# Shaping a nanobody against a Bacillus transglycosylase

The target was a Bacillus transglycosylase, possibly a single domain of it. Its site spanned helices rich in lysine and arginine, with exposed hydrophobic patches, and neighboring strands.

Target sequence: MATEHQTCVCDHCGTKFHIKGCSKVRKYDNGGRRHYIKCPRCQTEYRSYYTNEKIRRMQQKVKKLTVLRLKAQAQKGIDVYKQKYTQARKELETAMLQLREEMETPRP

Starting nanobody: QLQLVESGGGLVQAGGSLRLSCTASGSIYTMGWFRQGPGKEREFVAVILVNGHFTYYVDSVKGRFTISRDNAKNTLYLQMNSLKSEDTAVYYCAADAPGYDDPSYWGKGTRVTVSS

Modelled complex:
Amino acid sequence: MATEHQTCVCDHCGTKFHIKGCSKVRKYDNGGRRHYIKCPRCQTEYRSYYTNEKIRRMQQKVKKLTVLRLKAQAQKGIDVYKQKYTQARKELETAMLQLREEMETPRP
Amino acid sequence: QLQLVESGGGLVQAGGSLRLSCTASGSIYTMGWFRQGPGKEREFVAVILVNGHFTYYVDSVKGRFTISRDNAKNTLYLQMNSLKSEDTAVYYCAADAPGYDDPSYWGKGTRVTVSS
């Protein structure tokens, strides 16, 4: 559920724009997806990252833990989910880095 | 140490709108809004994650509240429309810094009163 939450300035042409409508996804046959931002004026592409089905499941886990830990902190005043949240973040970021390298490395 | 400064609270009639702001003094990873109504426990309102483009809202505010972020200004916003008396609360900003070992940081709160 993506919504318009952020603004950007294009480094190439200087146009200021909201990310909504400029966020793009390219799907690959292997189930991978490239997520990027495309300037609406000059079409320059920015901030590529890749997901696959495993990574998308990891993203859901981090999302769930984000909500759980913030609710627990609000109600109890302590961060009981800190370790689980931190572990899930590290695993996701490692997997995303590995996928990026695989997707951007030329095949022999 | 990350500091959070909230603003934009006030008195508003039911059906009205307010926009809350929270400016962070340093780098942030996740930001969110919480509120505590009179005689109630503090509750989650909305959260935004930078890296995943993820937002999430408590059901009672969906369609009425919009969380957004201006990365250039390091500022979190909460646009509150169609306000109801049950939205009366002290609203708190919370944020995580990018470091895995950093604690969560909280603002001191800004009061919103919705009159009927």

All structures and outcomes here were computed, and none was measured experimentally. Numbering runs sequentially along each chain, without an antibody scheme. Mutated positions always belong to the binder, and the residues they touch belong to the target.

## The CDR2 and CDR3 loops

Round 1 changed H to D at position 53, where histidine had rested against target Y49. The modelled interface improved, and the mutation was kept. The aspartate hydrogen-bonded to Y49, probably a better match for its hydroxyl, and binder T55 reached target E4.

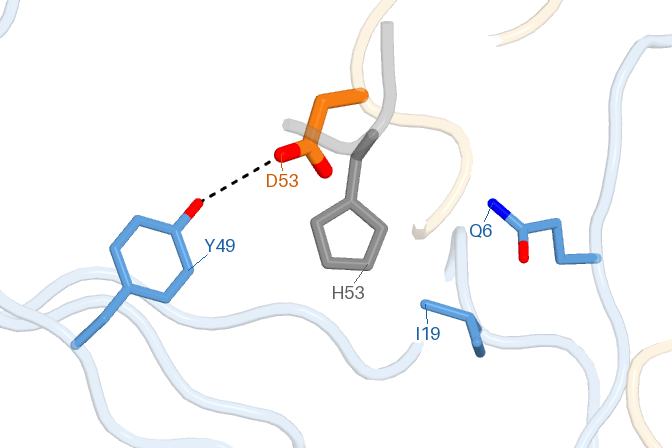
H to D at position 53 near target Q6 and Y49, with the old side chain gray, the new one orange and target residues blue. Only one of the repeated predictions is pictured each time, with dashes for its possible hydrogen bonds; the text follows the consensus of the predictions, so the two can differ.

Round 2 tried Y to D at position 100, whose ring lay against target T86, R89 and K90 and hydrogen-bonded to E93. It came out far behind in the prediction. No reliable pose emerged, so loss of the ring's broad contact is only a plausible explanation.

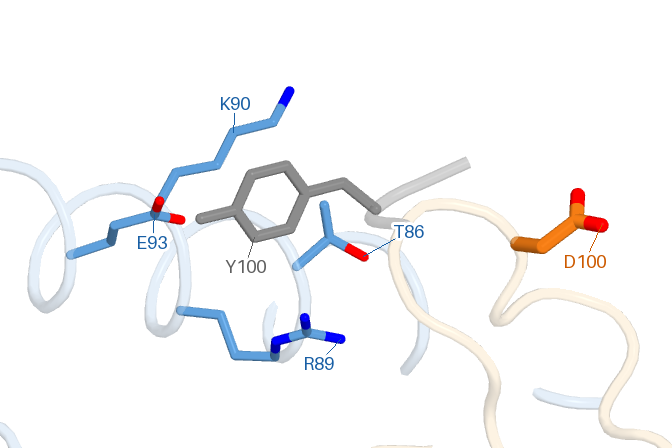
Y to D at position 100, with target T86, R89, K90 and E93.

Round 3 changed G to L at position 52, which had only grazed target E4 and Q6. This was predicted to strengthen binding greatly and was carried forward. Leucine settled against target Q59, V62 and K63, although binder D53 lost its bond to Y49. Covering the valine and its neighbors' hydrocarbon stems likely outweighed that loss.

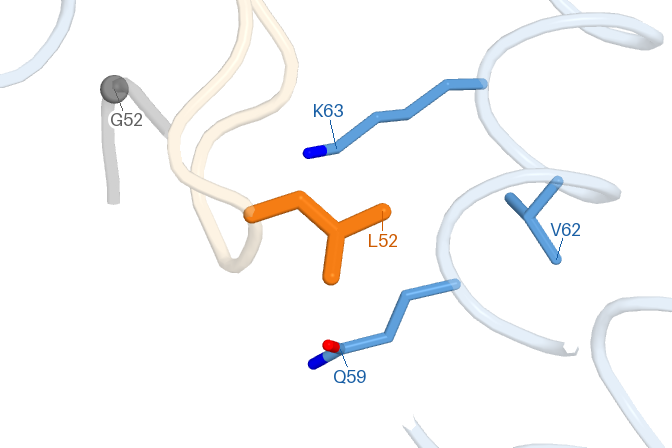
G to L at position 52, with target Q59, V62 and K63.

## Across the helical face

Round 4 combined Y to F at position 29, V to I at 50, F to Y at 54 and Y to D at 100. The old residues had touched, respectively, target R89, Q6 (faintly), K63 and V67, and the T86–E93 patch. The modelled interface deteriorated sharply. Binder F29 added V62, but Y54 lost V67 and D100 held only a backbone hydrogen bond to R89. Position 100 was a likely contributor, given round 2.

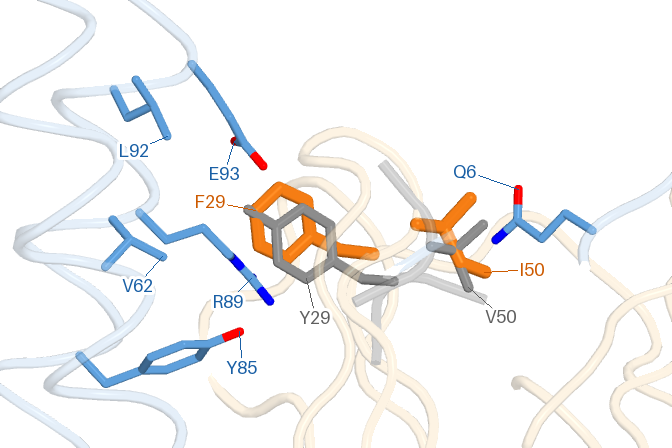
Y to F at position 29 and V to I at 50, with target Q6, V62 and R89.

Round 5 made I to L at position 48, D to S at 53, G to Y at 99 and S to H at 104. Binder I48 had touched H5 and Q6, D53 had no stable partner, G99 skimmed R89, and S104 hydrogen-bonded to target R69. The set was predicted to be tolerated, without gain, and was not kept. Leucine retained Q6, histidine traded R69 for Q73, and the other two made only glancing contacts.

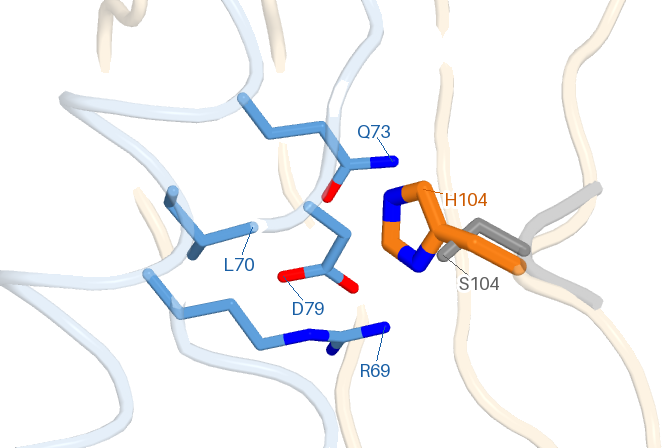
S to H at position 104, with target R69 and Q73.

Round 6 introduced I to V at position 48, F to T at 54, Y to W at 100 and S to D at 104. Their respective target partners had been H5 and Q6, K63 and V67, the T86–E93 patch, and R69. The combination was predicted to be severely damaging. Without a dependable pose, the cause remained unclear.

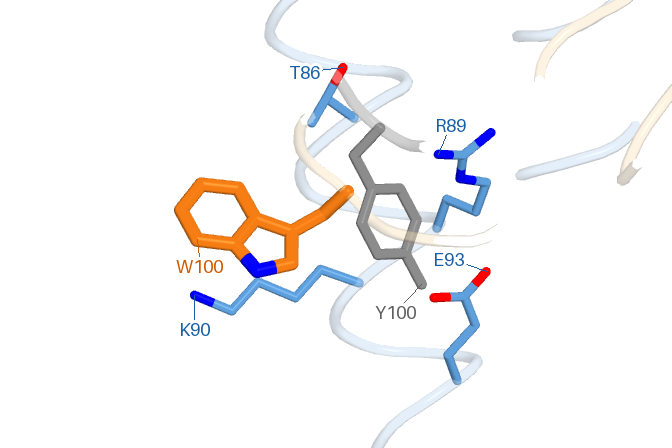
Y to W at position 100, with target T86, R89, K90 and E93.

Round 7 changed Y to D at position 29, V to F at 47, Y to G at 56 and A to E at 97. The originals had met, in order, target R89, L70, V67 and K71, and R89 again (lightly). The variant fell far behind in the prediction. Binder D29 formed a salt bridge with R89 and F47 spread over T66, V67 and L70, but G56 and E97 had no steady partners. The pose shifted, perhaps pushed by the bulkier F47, and binder L52 left Q59 and V62.

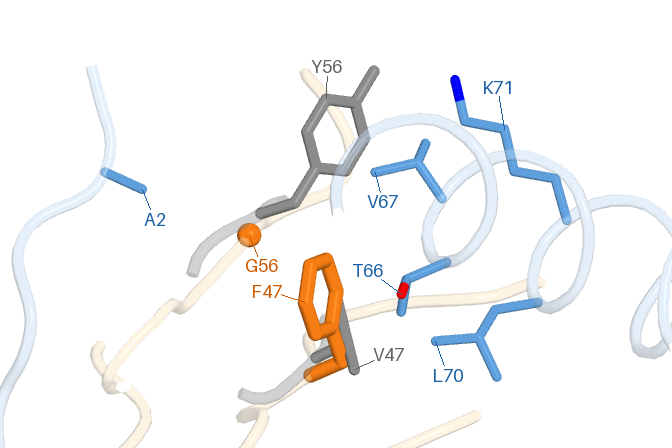
V to F at position 47 and Y to G at 56, with target V67, L70 and K71.

## Around target R89

Round 8 revisited Y to D at position 100, now alongside binder L52, again replacing the ring on the T86–E93 patch. It was predicted to weaken binding. Aspartate made just a backbone hydrogen bond to target K90, suggesting that a short acid alone could not replace the ring's packing.

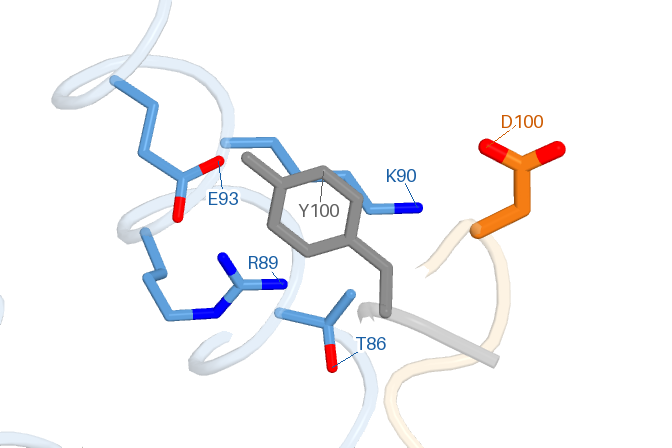
Y to D at position 100, beside target T86, R89, K90 and E93.

Round 9 changed A to S at position 97, at the fringe of target R89. The prediction was essentially unchanged, and alanine stayed. Serine remained just as peripheral, its hydroxyl apparently finding no use.

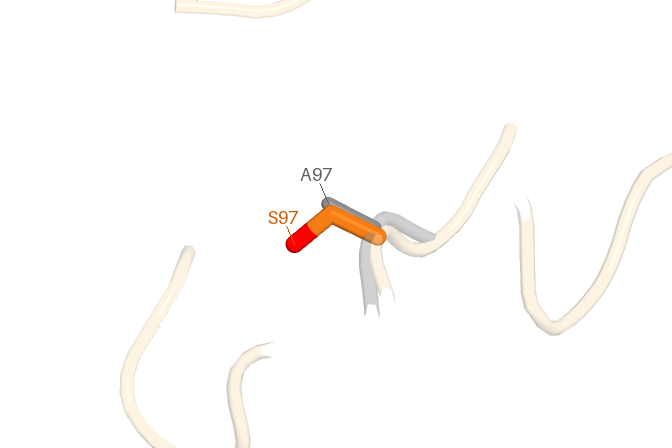
A to S at position 97, with no target residue near enough to draw.

Round 10 combined Y to K at position 29, D to N at 53, A to R at 97 and P to G at 98. Binder D53 had lacked a steady partner, while Y29 leaned on target R89, A97 brushed it and P98 made a backbone hydrogen bond to it. The set was predicted to destabilize the complex greatly. Glycine preserved that bond, but the other three made no lasting contact. The added positive charges may have been repelled by R89.

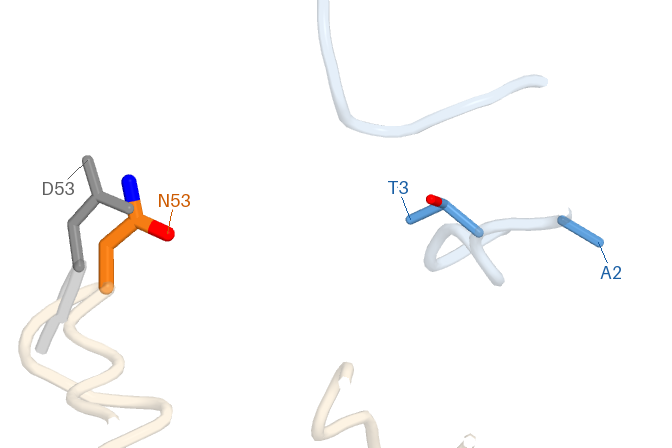
D to N at position 53, with target A2 and T3.

Round 11 tested Y to R at position 29 alone, replacing the ring against target R89. The modelled interface deteriorated markedly. The two arginines sat close together, and binder D96, P98 and Y100 lost contacts with Y85 or R89. Charge repulsion probably disturbed the whole patch.

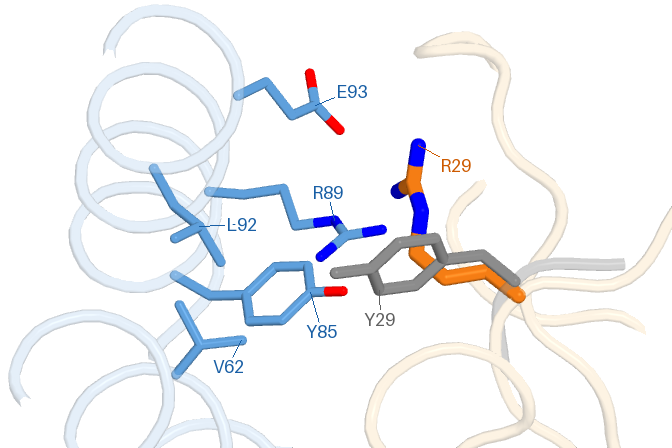
Y to R at position 29, with target V62, Y85 and R89.

## CDR3 and the flanking contacts

Round 12 made L to I at position 49, Y to D at 100, D to A at 101 and S to M at 104. Binder L49 had touched K63 and T66, Y100 covered the T86–E93 patch, D101 had no stable contact, and S104 bonded to target R69. The variant came out ahead in the prediction and became the best design so far.

Isoleucine kept the same partners, and methionine reached target L70. Binder D100 hardly touched the target, but A101 nestled against Y85, T86 and R89, and binder D96 gained a salt bridge to R89. Alanine may have taken over the tyrosine's packing role, showing how a mutation that is costly alone can be absorbed when its neighbors change.

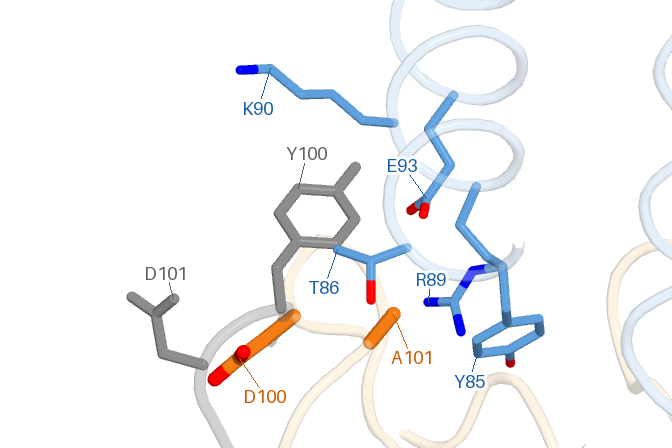
Y to D at position 100 and D to A at 101, with target Y85, T86 and R89.

Round 13 changed Y to F at position 29, N to F at 51, D to Y at 102 and M to I at 104. Binder Y29 had touched R89 and E93, N51 grazed Y49, D102 formed a salt bridge with K82, and M104 met L70. The set was predicted to be advantageous, and all four were kept.

Binder F29 added V62, F51 covered Y49 and M96, and I104 lay against target R69 and Q73. Binder Y102 rested on target R69 and K82 while hydrogen-bonding to R69 and D79. Broader nonpolar contact likely helped, though no single mutation could be credited.

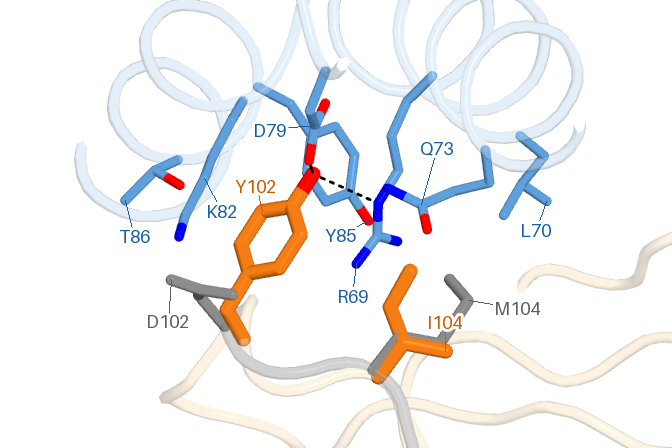
D to Y at position 102 and M to I at 104, with target R69, Q73, D79 and K82.

Round 14 introduced I to Y at position 49, D to Y at 53, A to Y at 97 and D to Q at 100. Binder I49 had touched K63 and T66, D53 now bonded to Q6, A97 made a backbone bond to R89, and D100 skimmed R89. Predicted binding weakened drastically. No trustworthy pose was found, though three added rings may have crowded the interface.

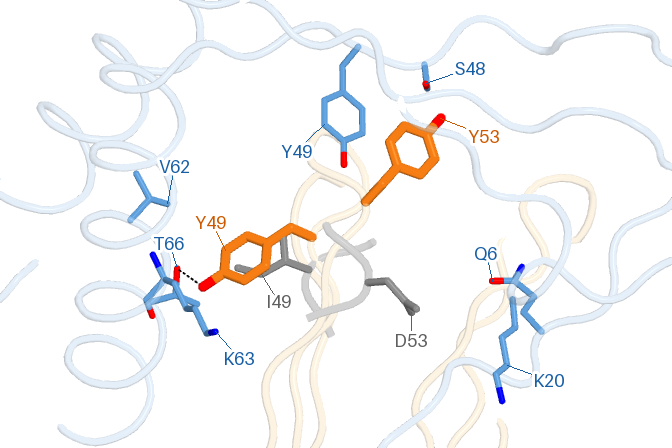
I to Y at position 49 and D to Y at 53, with target Q6, K63 and T66.

Round 15 tried F to M at position 51, D to N at 53, Y to D at 102 and I to S at 104. Their respective target partners had been Y49 and M96; Q6; R69, D79 and K82; and R69 and Q73. This variant came out behind in the prediction. Binder N53 still bonded to Q6, but M51 lost Y49, D102 had only a salt bridge to K82, and S104 scarcely reached its partners. Reduced packing was the likely cost.

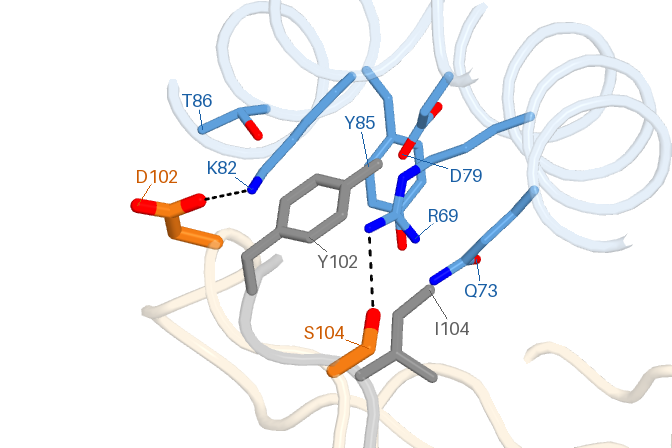
Y to D at position 102 and I to S at 104, with target R69, Q73 and K82.

## Side chains facing the helices

Round 16 changed F to R at position 29, where the ring had contacted target V62, R89 and E93. It was predicted to be highly damaging. Arginine retained only R89, again pointing to repulsion and lost packing.

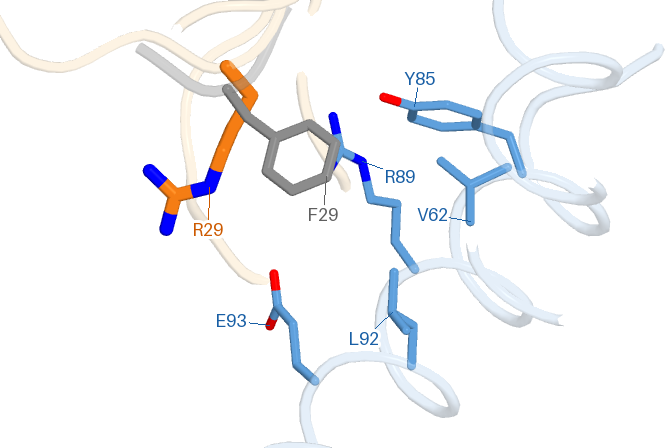
F to R at position 29, with target V62, R89 and E93.

Round 17 changed Y to R at position 56, which had lain against target V67 and K71 and hydrogen-bonded to the latter. The mutation was predicted to destabilize the complex. Arginine kept V67 but lost K71, plausibly because both side chains are positive.

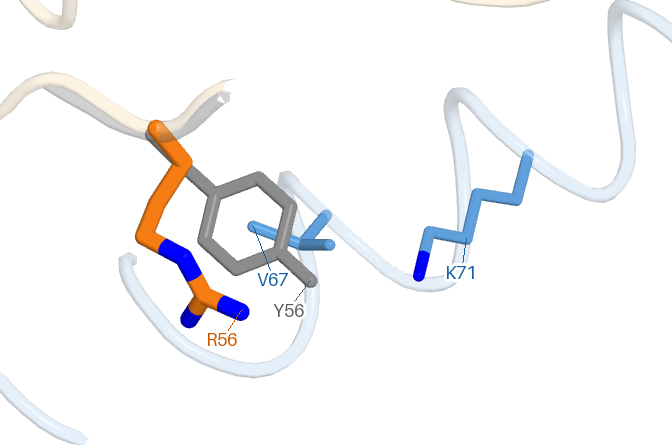
Y to R at position 56, with target V67 and K71.

Round 18 combined F to Y at position 29, I to P at 49, Y to F at 56 and G to Y at 99. Their respective target partners had been V62, R89 and E93; K63 and T66; V67 and K71; and E93. The modelled interface deteriorated substantially. Although binder Y99 added packing against E93, Y29 lost V62, F56 lost the hydrogen bond, and P49 left the helix. Proline may have distorted the binder's backbone, but its effect was not isolated.

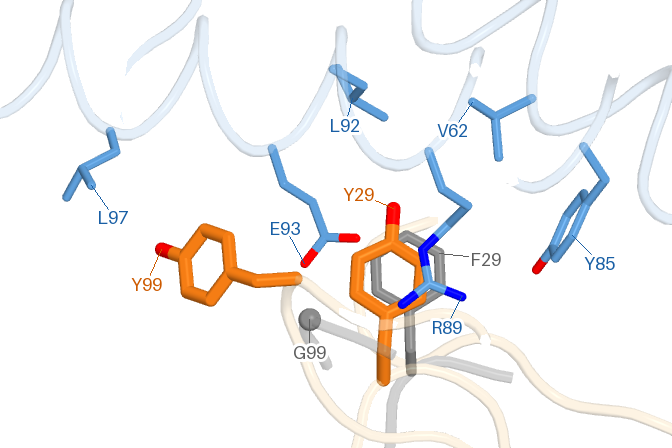
F to Y at position 29 and G to Y at 99, with target V62, R89 and E93.

## The whole interface

The best design overall came from round 13 and incorporated rounds 1, 3 and 12. It stood far ahead of the starting nanobody in the prediction, with a confidently modelled interface.

Final nanobody: QLQLVESGGGLVQAGGSLRLSCTASGSIFTMGWFRQGPGKEREFVAVIIVFLDFTYYVDSVKGRFTISRDNAKNTLYLQMNSLKSEDTAVYYCAADAPGDAYPIYWGKGTRVTVSS

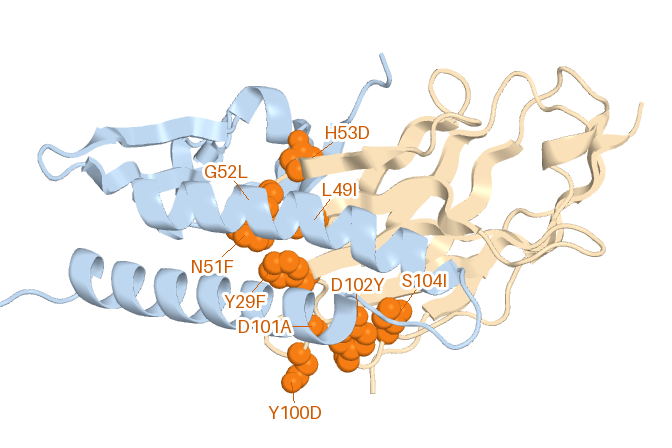
The final complex, with the target pale blue, the binder pale orange and side chains differing from the start as orange spheres.

The predictions favored covering this target's hydrophobic patches and the stems of its long charged side chains. The clearest single-mutation evidence supported leucine at binder position 52, an aromatic ring at 29 and tyrosine at 56, with aspartate at 53 supplying a hydrogen bond. Grouped mutations supported nonpolar residues at 49, 51, 101 and 104, and tyrosine at 102. Among unchanged residues, binder D96 paired with target R69 and R89, F34 and F44 covered target L70, and binder R69 and N71 made backbone bonds to the target's first strand.

The predictions disfavored arginine facing target R89 or K71, and replacing binder Y100 with aspartate unless other packing compensated. Sets placing tyrosine or proline at 49, or shrinking 102 and 104 together, also fared poorly. Despite the site's positive charge, the modelled interface generally rewarded well-fitted packing over trading a ring for a salt bridge.